# Fitting a nanobody to a Meloidogyne CUB domain-containing protein

This site on a CUB domain-containing protein from Meloidogyne poses a mixed chemical problem. Its strands present leucine, isoleucine and methionine side chains, with arginines and acidic residues close by. A binder has to cover the greasy surface without leaving neighboring charges buried and unpaired.

Target sequence: MKHALEYLTITGTSSEQNELTGTIGNDDFTSREFSSCHWHLQAPQGKLIELEVVRLGSQTSCHEACFYGNVEFKLRADFTRTGIRMCCQSDIPPTGLKLLSETNLVVLSLYTRKGTQTFTLRHRYI

Starting nanobody (VHH): EVQLVESGGGVVQPGGSLRLSCVASRITDSIYFMAWYRQTPGNQRDWLATILRRGDTYYADSVKGRFTVSRDNAKNTVYLQMNSLRPEDTALYYCRDMDHMYWGQGTLVTVSS

Structure prediction before any mutation:
């Protein structure tokens, strides 16, 4: 499984949050090319998406340059730009990290070429 | 390609203050996610503070209340105001661009009597 694509409608409001967990790879996985999975998160027109990043990565995926994999958040209106990329739990504050999109659409991507890459986040629109 | 330059390090007595700057160049828009780290010899880099483009801030417990991160998006500059400095704060301080995972070259802070 080299690429996968998911669509998710964001239904939570300012007083309600939903949780999304993504995982790619496994302990024995190794490849020269990245495997990937993508989520297109969509809120109602005119709304923005807030993501609260709770957990990232595994010990195997954590690397200074994210050589083995990462989670990428495309929050800007221009999706041709590189998104924010993280691969280590130490890349987020212990209290969590809240990210806000520029539009009602976020593209979230999970990449690995060695081991497991994972995330847990909460999402809502505002 | 983004280039990050830290400055403002130096020698200061315990209890003193310093303000570090991190200037980003060769960018077309504000960097979304900037962070400060520090490193002592033989150790991994420790996360200190994060600031997002919209101004939200996060701090490590070891520096909360003493350090303040801020930014000037017009100048593509992020600052670290360090107050009530202790000898344990002696380290090489780095800024990091999480949009493209670039590091600056670091600026040295020495806190000693």
């Amino acid at each position: 499984m080299k690429h996968a694509l998911e669509y998710l409608t964001i239904t939570g409001t300012s007083s309600e949050q939903n949780e999304l967990t993504g995982t790619i790879g496994n302990d024995d996985f190794t490849s020269r090319e990245f495997s990937s999975c993508h989520w297109h998160l969509q809120a109602p027109q005119g709304k923005l998406i807030e993501l609260e990043v709770v957990r990232l990565g595994s010990q195997t995926s954590c690397h200074e340059a994210c050589f083995y994999g990462n989670v990428e958040f495309k929050l800007r209106a221009d999706f041709t730009r590189t998104g924010i990329r993280m691969c280590c739990q130490s890349d987020i504050p212990p209290t969590g990290l809240k990210l806000l999109s520029e539009t009602n659409l976020v593209v979230l991507s999970l990449y690995t070429r060695k081991g497991t890459q994972t995330f847990t986040l909460r999402h809502r629109y505002i | 390609e983004v280039q990050l330059v830290e400055s403002g390090g130096g020698v200061v007595q315990p209890g003193g203050s310093l303000r570090l700057s991190c200037v980003a160049s060769r960018i077309t828009d504000s960097i979304y996610f900037m962070a400060w780290y520090r490193q002592t010899p033989g150790n991994q880099r420790d996360w200190l503070a994060t600031i997002l483009r919209r101004g939200d801030t996060y701090y490590a417990d070891s520096v909360k209340g003493r350090f303040t991160v801020s930014r000037d998006n017009a100048k593509n500059t992020v600052y670290l105001q360090m107050n009530s400095l202790r000898p344990e704060d002696t380290a090489l301080y780095y800024c990091r661009d999480m949009d493209h995972m670039y590091w600056g070259q670091g600026t040295l802070v020495t806190v000693s009597s």

All structures and binding effects here are computed, not measured. Numbering runs sequentially along each chain and follows no antibody scheme. Each round makes one swap in the current lead, initially the starting nanobody.

## 1. Y32R

The binder's Tyr32, in CDR1, lies against target Leu75 and Ile84 and hydrogen-bonds to the backbone of Leu100. Y32R is predicted to make the nanobody bind far worse. No reliable pose emerges, but a charged group is probably a poor substitute for a ring against these aliphatic side chains.

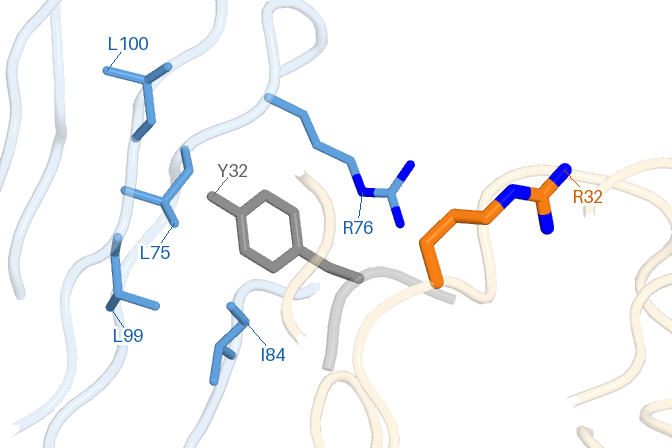
Y32R overlaid on the earlier pose, with the old side chain gray, the new one orange, and target residues including Leu75, Ile84 and Leu100 blue. Throughout, dashed lines are the polar contacts of just the one model drawn; the text follows the consensus of the predictions, so the two can differ.

## 2. R54M

Arg54 in CDR2 only grazes target Leu100. The R54M variant is computed to bind less favorably than the current lead. Its placement is uncertain, and so light a contact does not explain the loss.

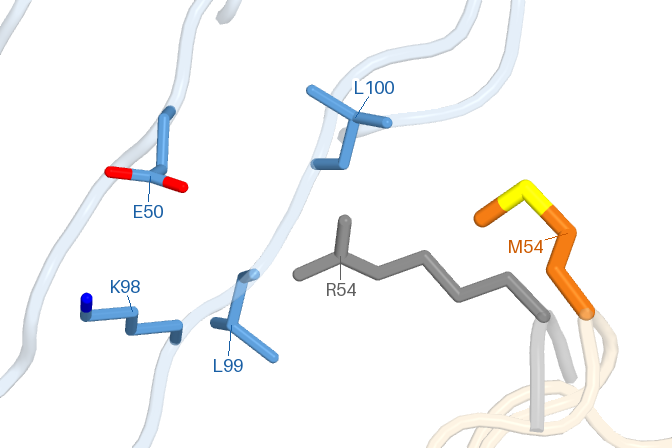
R54M beside target Glu50, Lys98, Leu99 and Leu100.

## 3. S30D

Ser30 in CDR1 hydrogen-bonds through its backbone to target Arg76. The modeled complex suggests that S30D tightens binding, and this variant becomes the current lead. Asp30 keeps the same backbone bond and forms no salt bridge, so the gain may come from longer-range attraction to target Arg76 and Arg81.

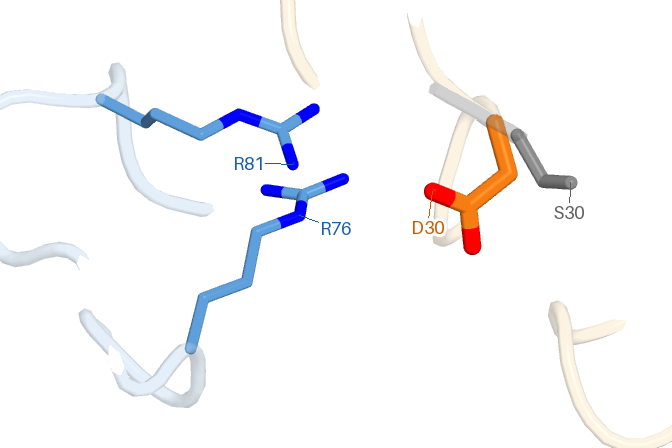
S30D with target Arg76 and Arg81.

## 4. R96Y

Arg96 in CDR3 forms a salt bridge with target Asp91 and a hydrogen bond to the backbone of Glu64. R96Y is expected to make binding much worse. The variant has no dependable pose, plausibly because tyrosine cannot replace a guanidinium group that serves both partners.

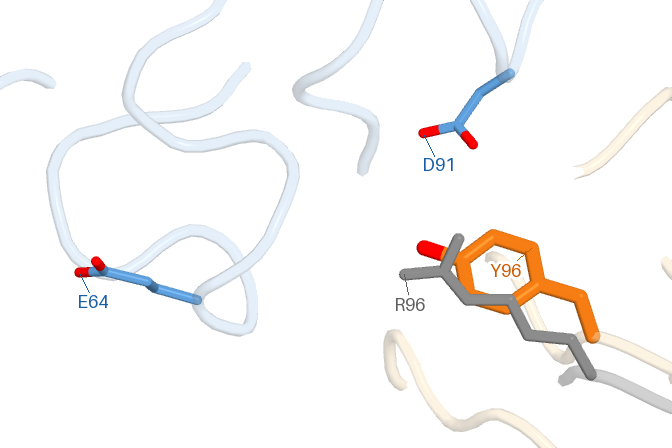
R96Y with target Glu64 and Asp91.

## 5. L52Y

Leu52 in CDR2 rests on target Leu99. The L52Y variant is predicted to bind less favorably than the current lead.

The tyrosine hydrogen-bonds to the target backbone at Lys98, Leu99 and Leu100 and touches both leucines, but the pose shifts. Although other contacts form, binder Tyr32 leaves target Ile84, binder Phe33 leaves target Leu97, and framework Arg45 loses its salt bridge to target Glu64. Accommodating the ring apparently costs more than the new bonds repay.

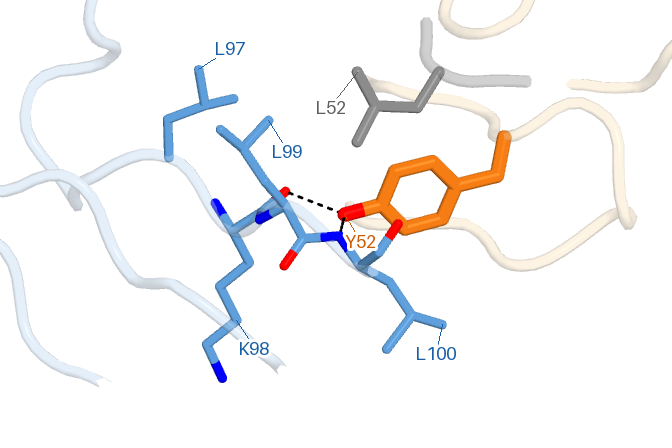
L52Y along target Leu97 to Leu100.

## 6. D99Y

Asp99 in CDR3 makes a salt bridge with target Arg76. Modeling suggests that D99Y greatly loosens binding. No convincing complex results; losing the charge and adding bulk may both contribute.

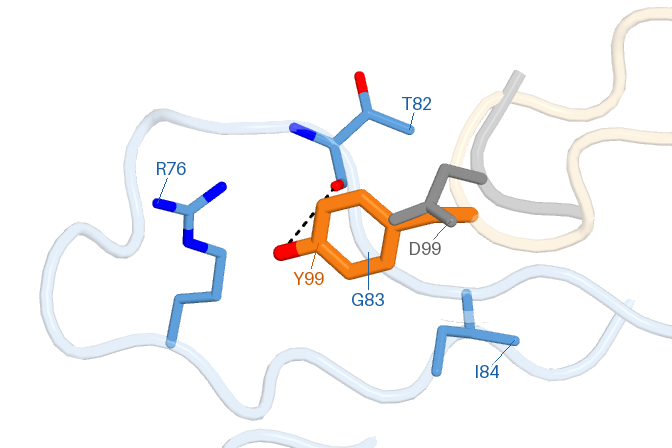
D99Y near target Arg76, Thr82, Gly83 and Ile84.

## 7. Y58M

Tyr58 in CDR2 sits against target Pro93 and Leu97 and hydrogen-bonds to the backbone of Lys98. Y58M is predicted to make a far poorer binder. The model cannot place it securely. Methionine is hydrophobic but has neither a flat ring nor a hydroxyl, and either could matter.

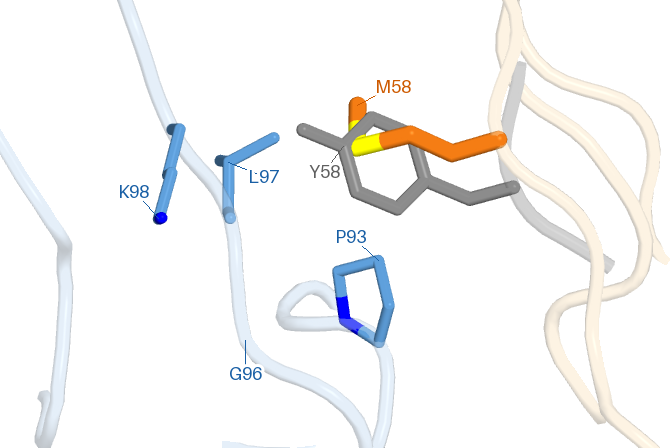
Y58M near target Pro93, Leu97 and Lys98.

## 8. D99L

This swap puts leucine in place of binder Asp99, the partner of target Arg76. The D99L variant is computed to bind less favorably than the current lead. The leucine finds target Gly83 and Ile84, and binder Asp29 pairs with Arg76. However, binder Asp30 loses its bond to Arg76, and Tyr32 loses target Leu75 and Leu100. The new packing seems not to cover these losses.

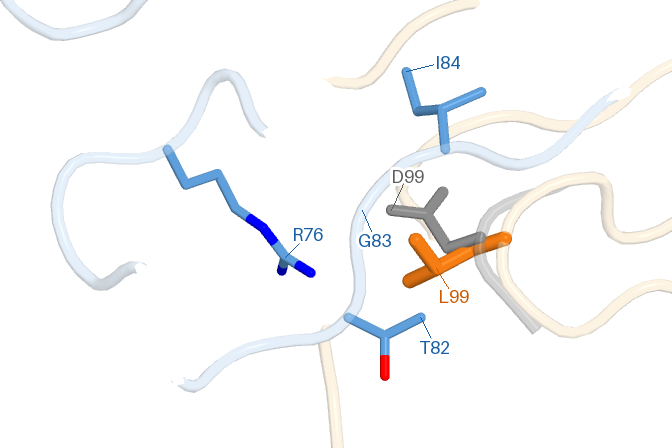
D99L near target Arg76, Gly83 and Ile84.

## 9. Y58E

Here glutamate replaces binder Tyr58, whose ring covers target Pro93 and Leu97. The computed result suggests that Y58E loosens binding severely. There is no trustworthy pose, but a carboxylate would be ill suited to that nonpolar surface.

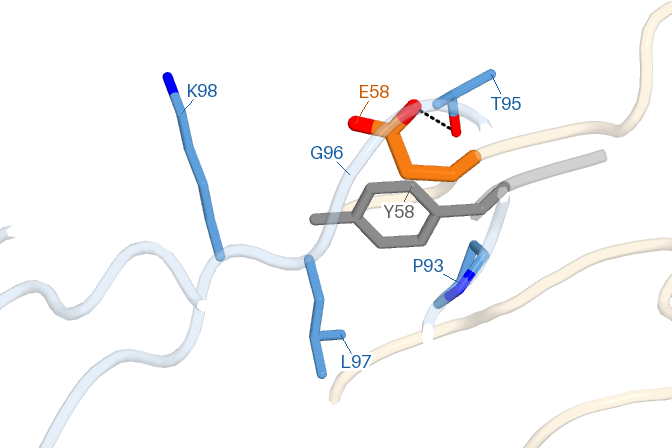
Y58E with target Pro93, Thr95, Leu97 and Lys98.

## 10. Y58L

Binder Tyr58, with its packing and its bond to target Lys98, now becomes leucine. Y58L is predicted to make binding far worse. The pose is again unresolved, and together with the methionine result this suggests that hydrophobicity alone is not enough.

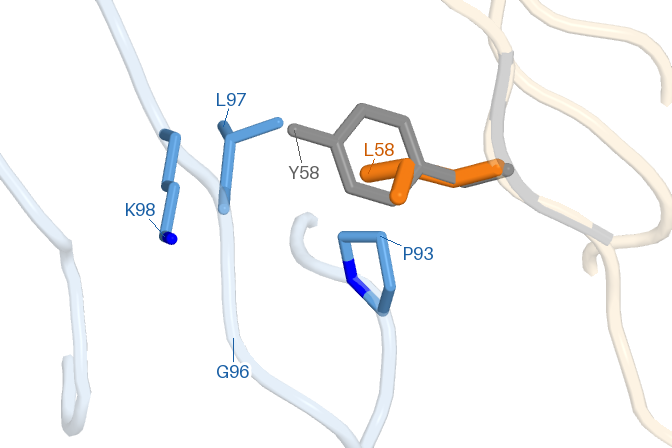
Y58L overlaid on the earlier pose, near target Pro93, Leu97 and Lys98.

## 11. D30L

The binder's Asp30 holds target Arg76 through a backbone hydrogen bond. The D30L variant is expected to bind less favorably than the current lead. No clear pose is found. Leucine has the same backbone, so the result fits a role for the side chain's negative charge.

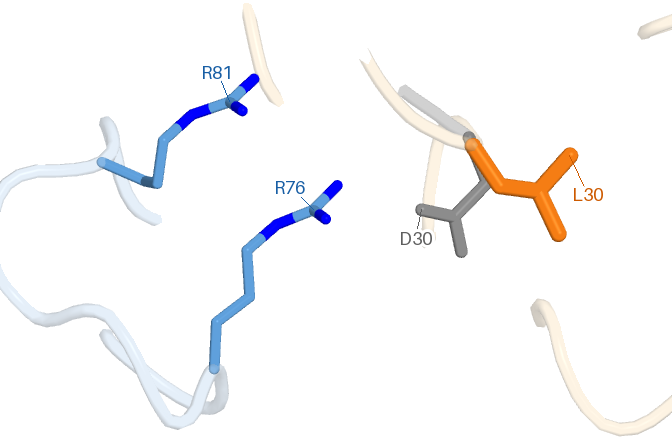
D30L with target Arg76 and Arg81.

## 12. Y32R

Y32R returns, now alongside Asp30, with binder Tyr32 still touching target Leu75, Ile84 and Leu100 beforehand. The model predicts much looser binding than for the current lead. Again the variant cannot be placed reliably, so the added acid evidently does not rescue an arginine here.

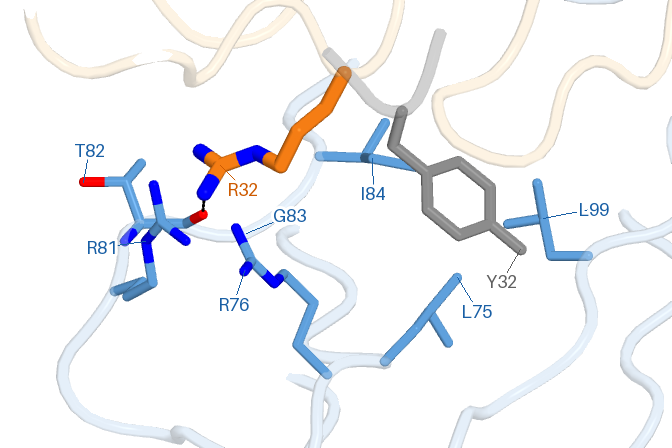
Y32R among target Leu75, Arg76, Arg81 and Ile84.

## 13. Y58S

Serine removes the ring with which binder Tyr58 reaches target Pro93, Leu97 and Lys98. Y58S is expected to make binding worse, though less drastically than the other swaps here. Ser58 makes no lasting contact, and binder Arg45 and Arg96 both lose target Glu64. Serine is probably too short to deliver its hydroxyl; the contacts do not explain its milder penalty.

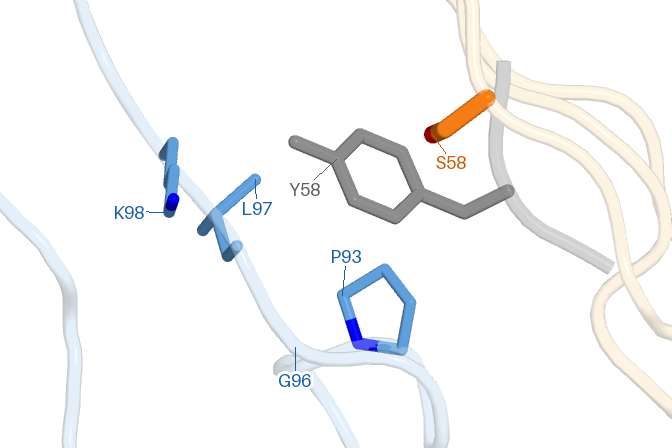
Y58S near target Pro93, Leu97 and Lys98.

## 14. R53L

Arg53 in CDR2 forms a salt bridge with target Glu102. The R53L variant is predicted to bind more favorably than the current lead and replaces it.

Leu53 merely brushes target Arg76. The Glu102 bridge is gone, and binder Asp30 and Asp99 lose their bonds to Arg76, so the contacts alone do not account for the gain. Arg53 lay close to Arg76 in the starting model, which makes relief of charge repulsion one possibility.

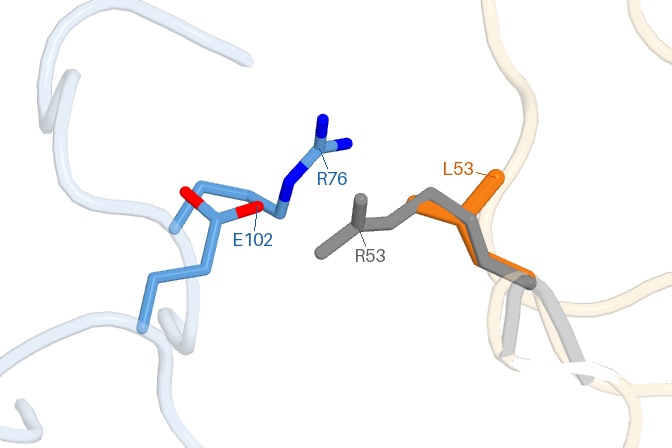
R53L with target Arg76 and Glu102.

## 15. D99Q

In the new lead, binder Asp99 hydrogen-bonds through its backbone to target Arg85. The modeled complex suggests that D99Q loosens binding. Glutamine keeps that bond, touches target Thr82 and bonds to its backbone, while binder Arg54 leaves target Leu100. Negative charge may be useful here even without a direct salt bridge.

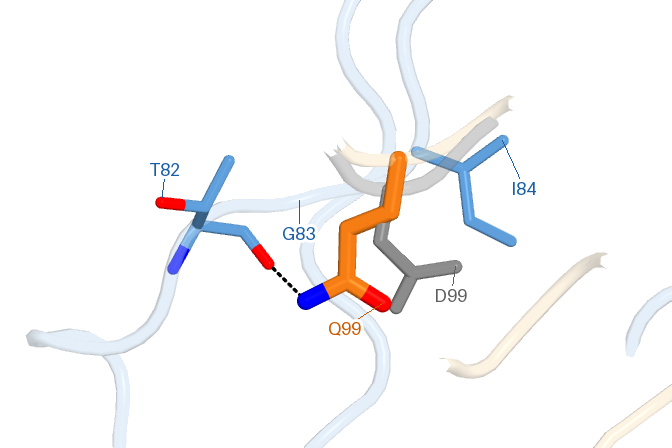
D99Q beside target Thr82, Gly83 and Ile84.

## 16. M98F

Met98 in CDR3 contacts target Ile84, Met86 and Asp91 and shares a main-chain hydrogen bond with Arg85. M98F is predicted to make the nanobody bind better, and it is carried forward. Phe98 retains the main-chain bond and lies against Met86 and Asp91. It gains no partner, so the benefit may come from a stiffer, broader side chain filling the space more snugly.

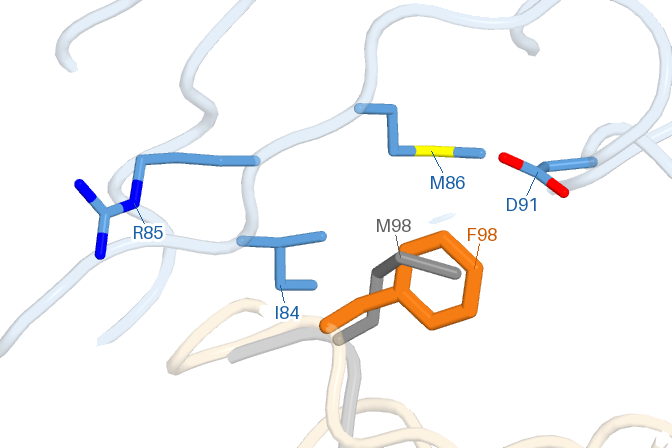
M98F with target Ile84, Arg85, Met86 and Asp91.

## 17. F98V

Binder Phe98, bonded to target Arg85 and resting on Met86 and Asp91, becomes valine. The F98V variant is computed to bind far less favorably than the current lead. Valine scarcely reaches those residues. Binder Asp99 picks up target Ile84, but Phe33 loses it, and binder Arg96 loses its bond to target Glu64. A short, branched side chain probably underfills the space and unsettles its neighbors.

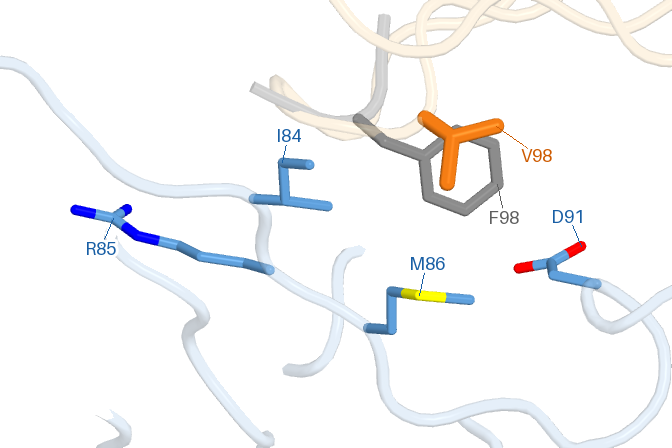
F98V with target Ile84, Arg85, Met86 and Asp91.

## 18. D99R

Binder Asp99 now only skims the target from Thr82 to Arg85. The modeled complex suggests that D99R loosens binding relative to the current lead. The arginine leans on target Thr82. Binder Tyr32 gains target Arg76 but loses its bond to Leu100, and framework Tyr37 loses its bond to target Asp91. A positive charge is plausibly unwelcome near the target's arginines.

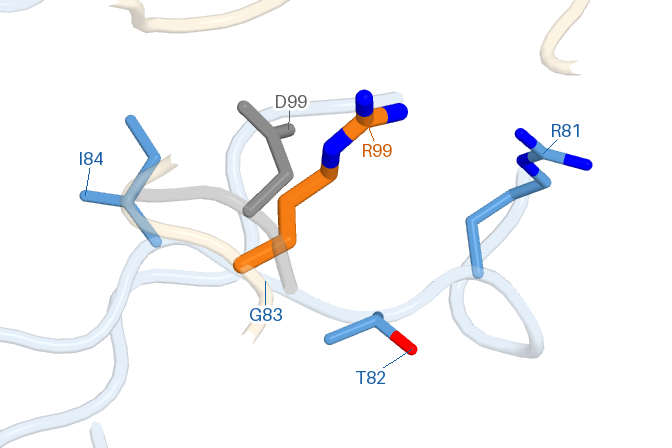
D99R beside target Arg81 to Ile84.

## What this target wants

The best design carries S30D/R53L/M98F. It is predicted to bind far better than the starting nanobody, with a confidently modeled interface.

Final sequence: EVQLVESGGGVVQPGGSLRLSCVASRITDDIYFMAWYRQTPGNQRDWLATILLRGDTYYADSVKGRFTVSRDNAKNTVYLQMNSLRPEDTALYYCRDFDHMYWGQGTLVTVSS

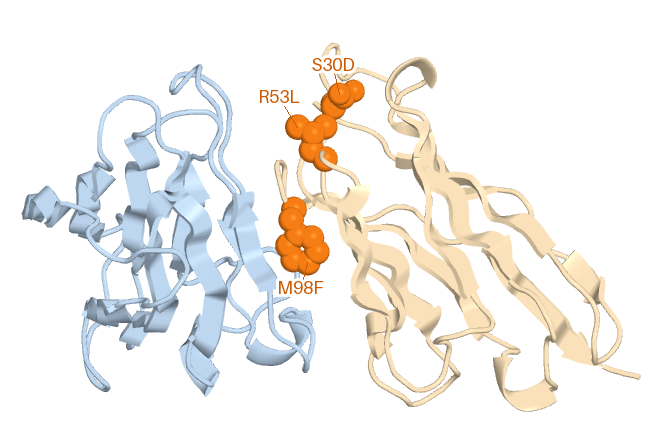
The final complex, with the target pale blue, the binder pale orange and the S30D/R53L/M98F side chains as orange spheres.

The predictions favor aromatic side chains over the target's hydrophobic strands. Binder Tyr32 and Tyr58 each combine packing with a hydrogen bond to the target backbone, and at binder position 98 phenylalanine does better than methionine and much better than valine. The binder's Phe33, Trp47 and Met101 extend this packing, though no swap tests them.

The preferred charge depends on location. The models favor keeping binder Arg96 opposite target Asp91, while near the target's arginines they prefer aspartate at binder positions 30 and 99 and leucine over arginine at 53. Untested salt bridges join binder Asp29 to target Arg81 and binder Arg45 to target Glu64.

On the binder, the predictions argue against replacing either anchoring tyrosine, shrinking position 98, removing the charge at 96 or 99, or putting tyrosine at 52 or methionine at 54. They also caution against swaps that gain local contacts while disturbing established ones elsewhere.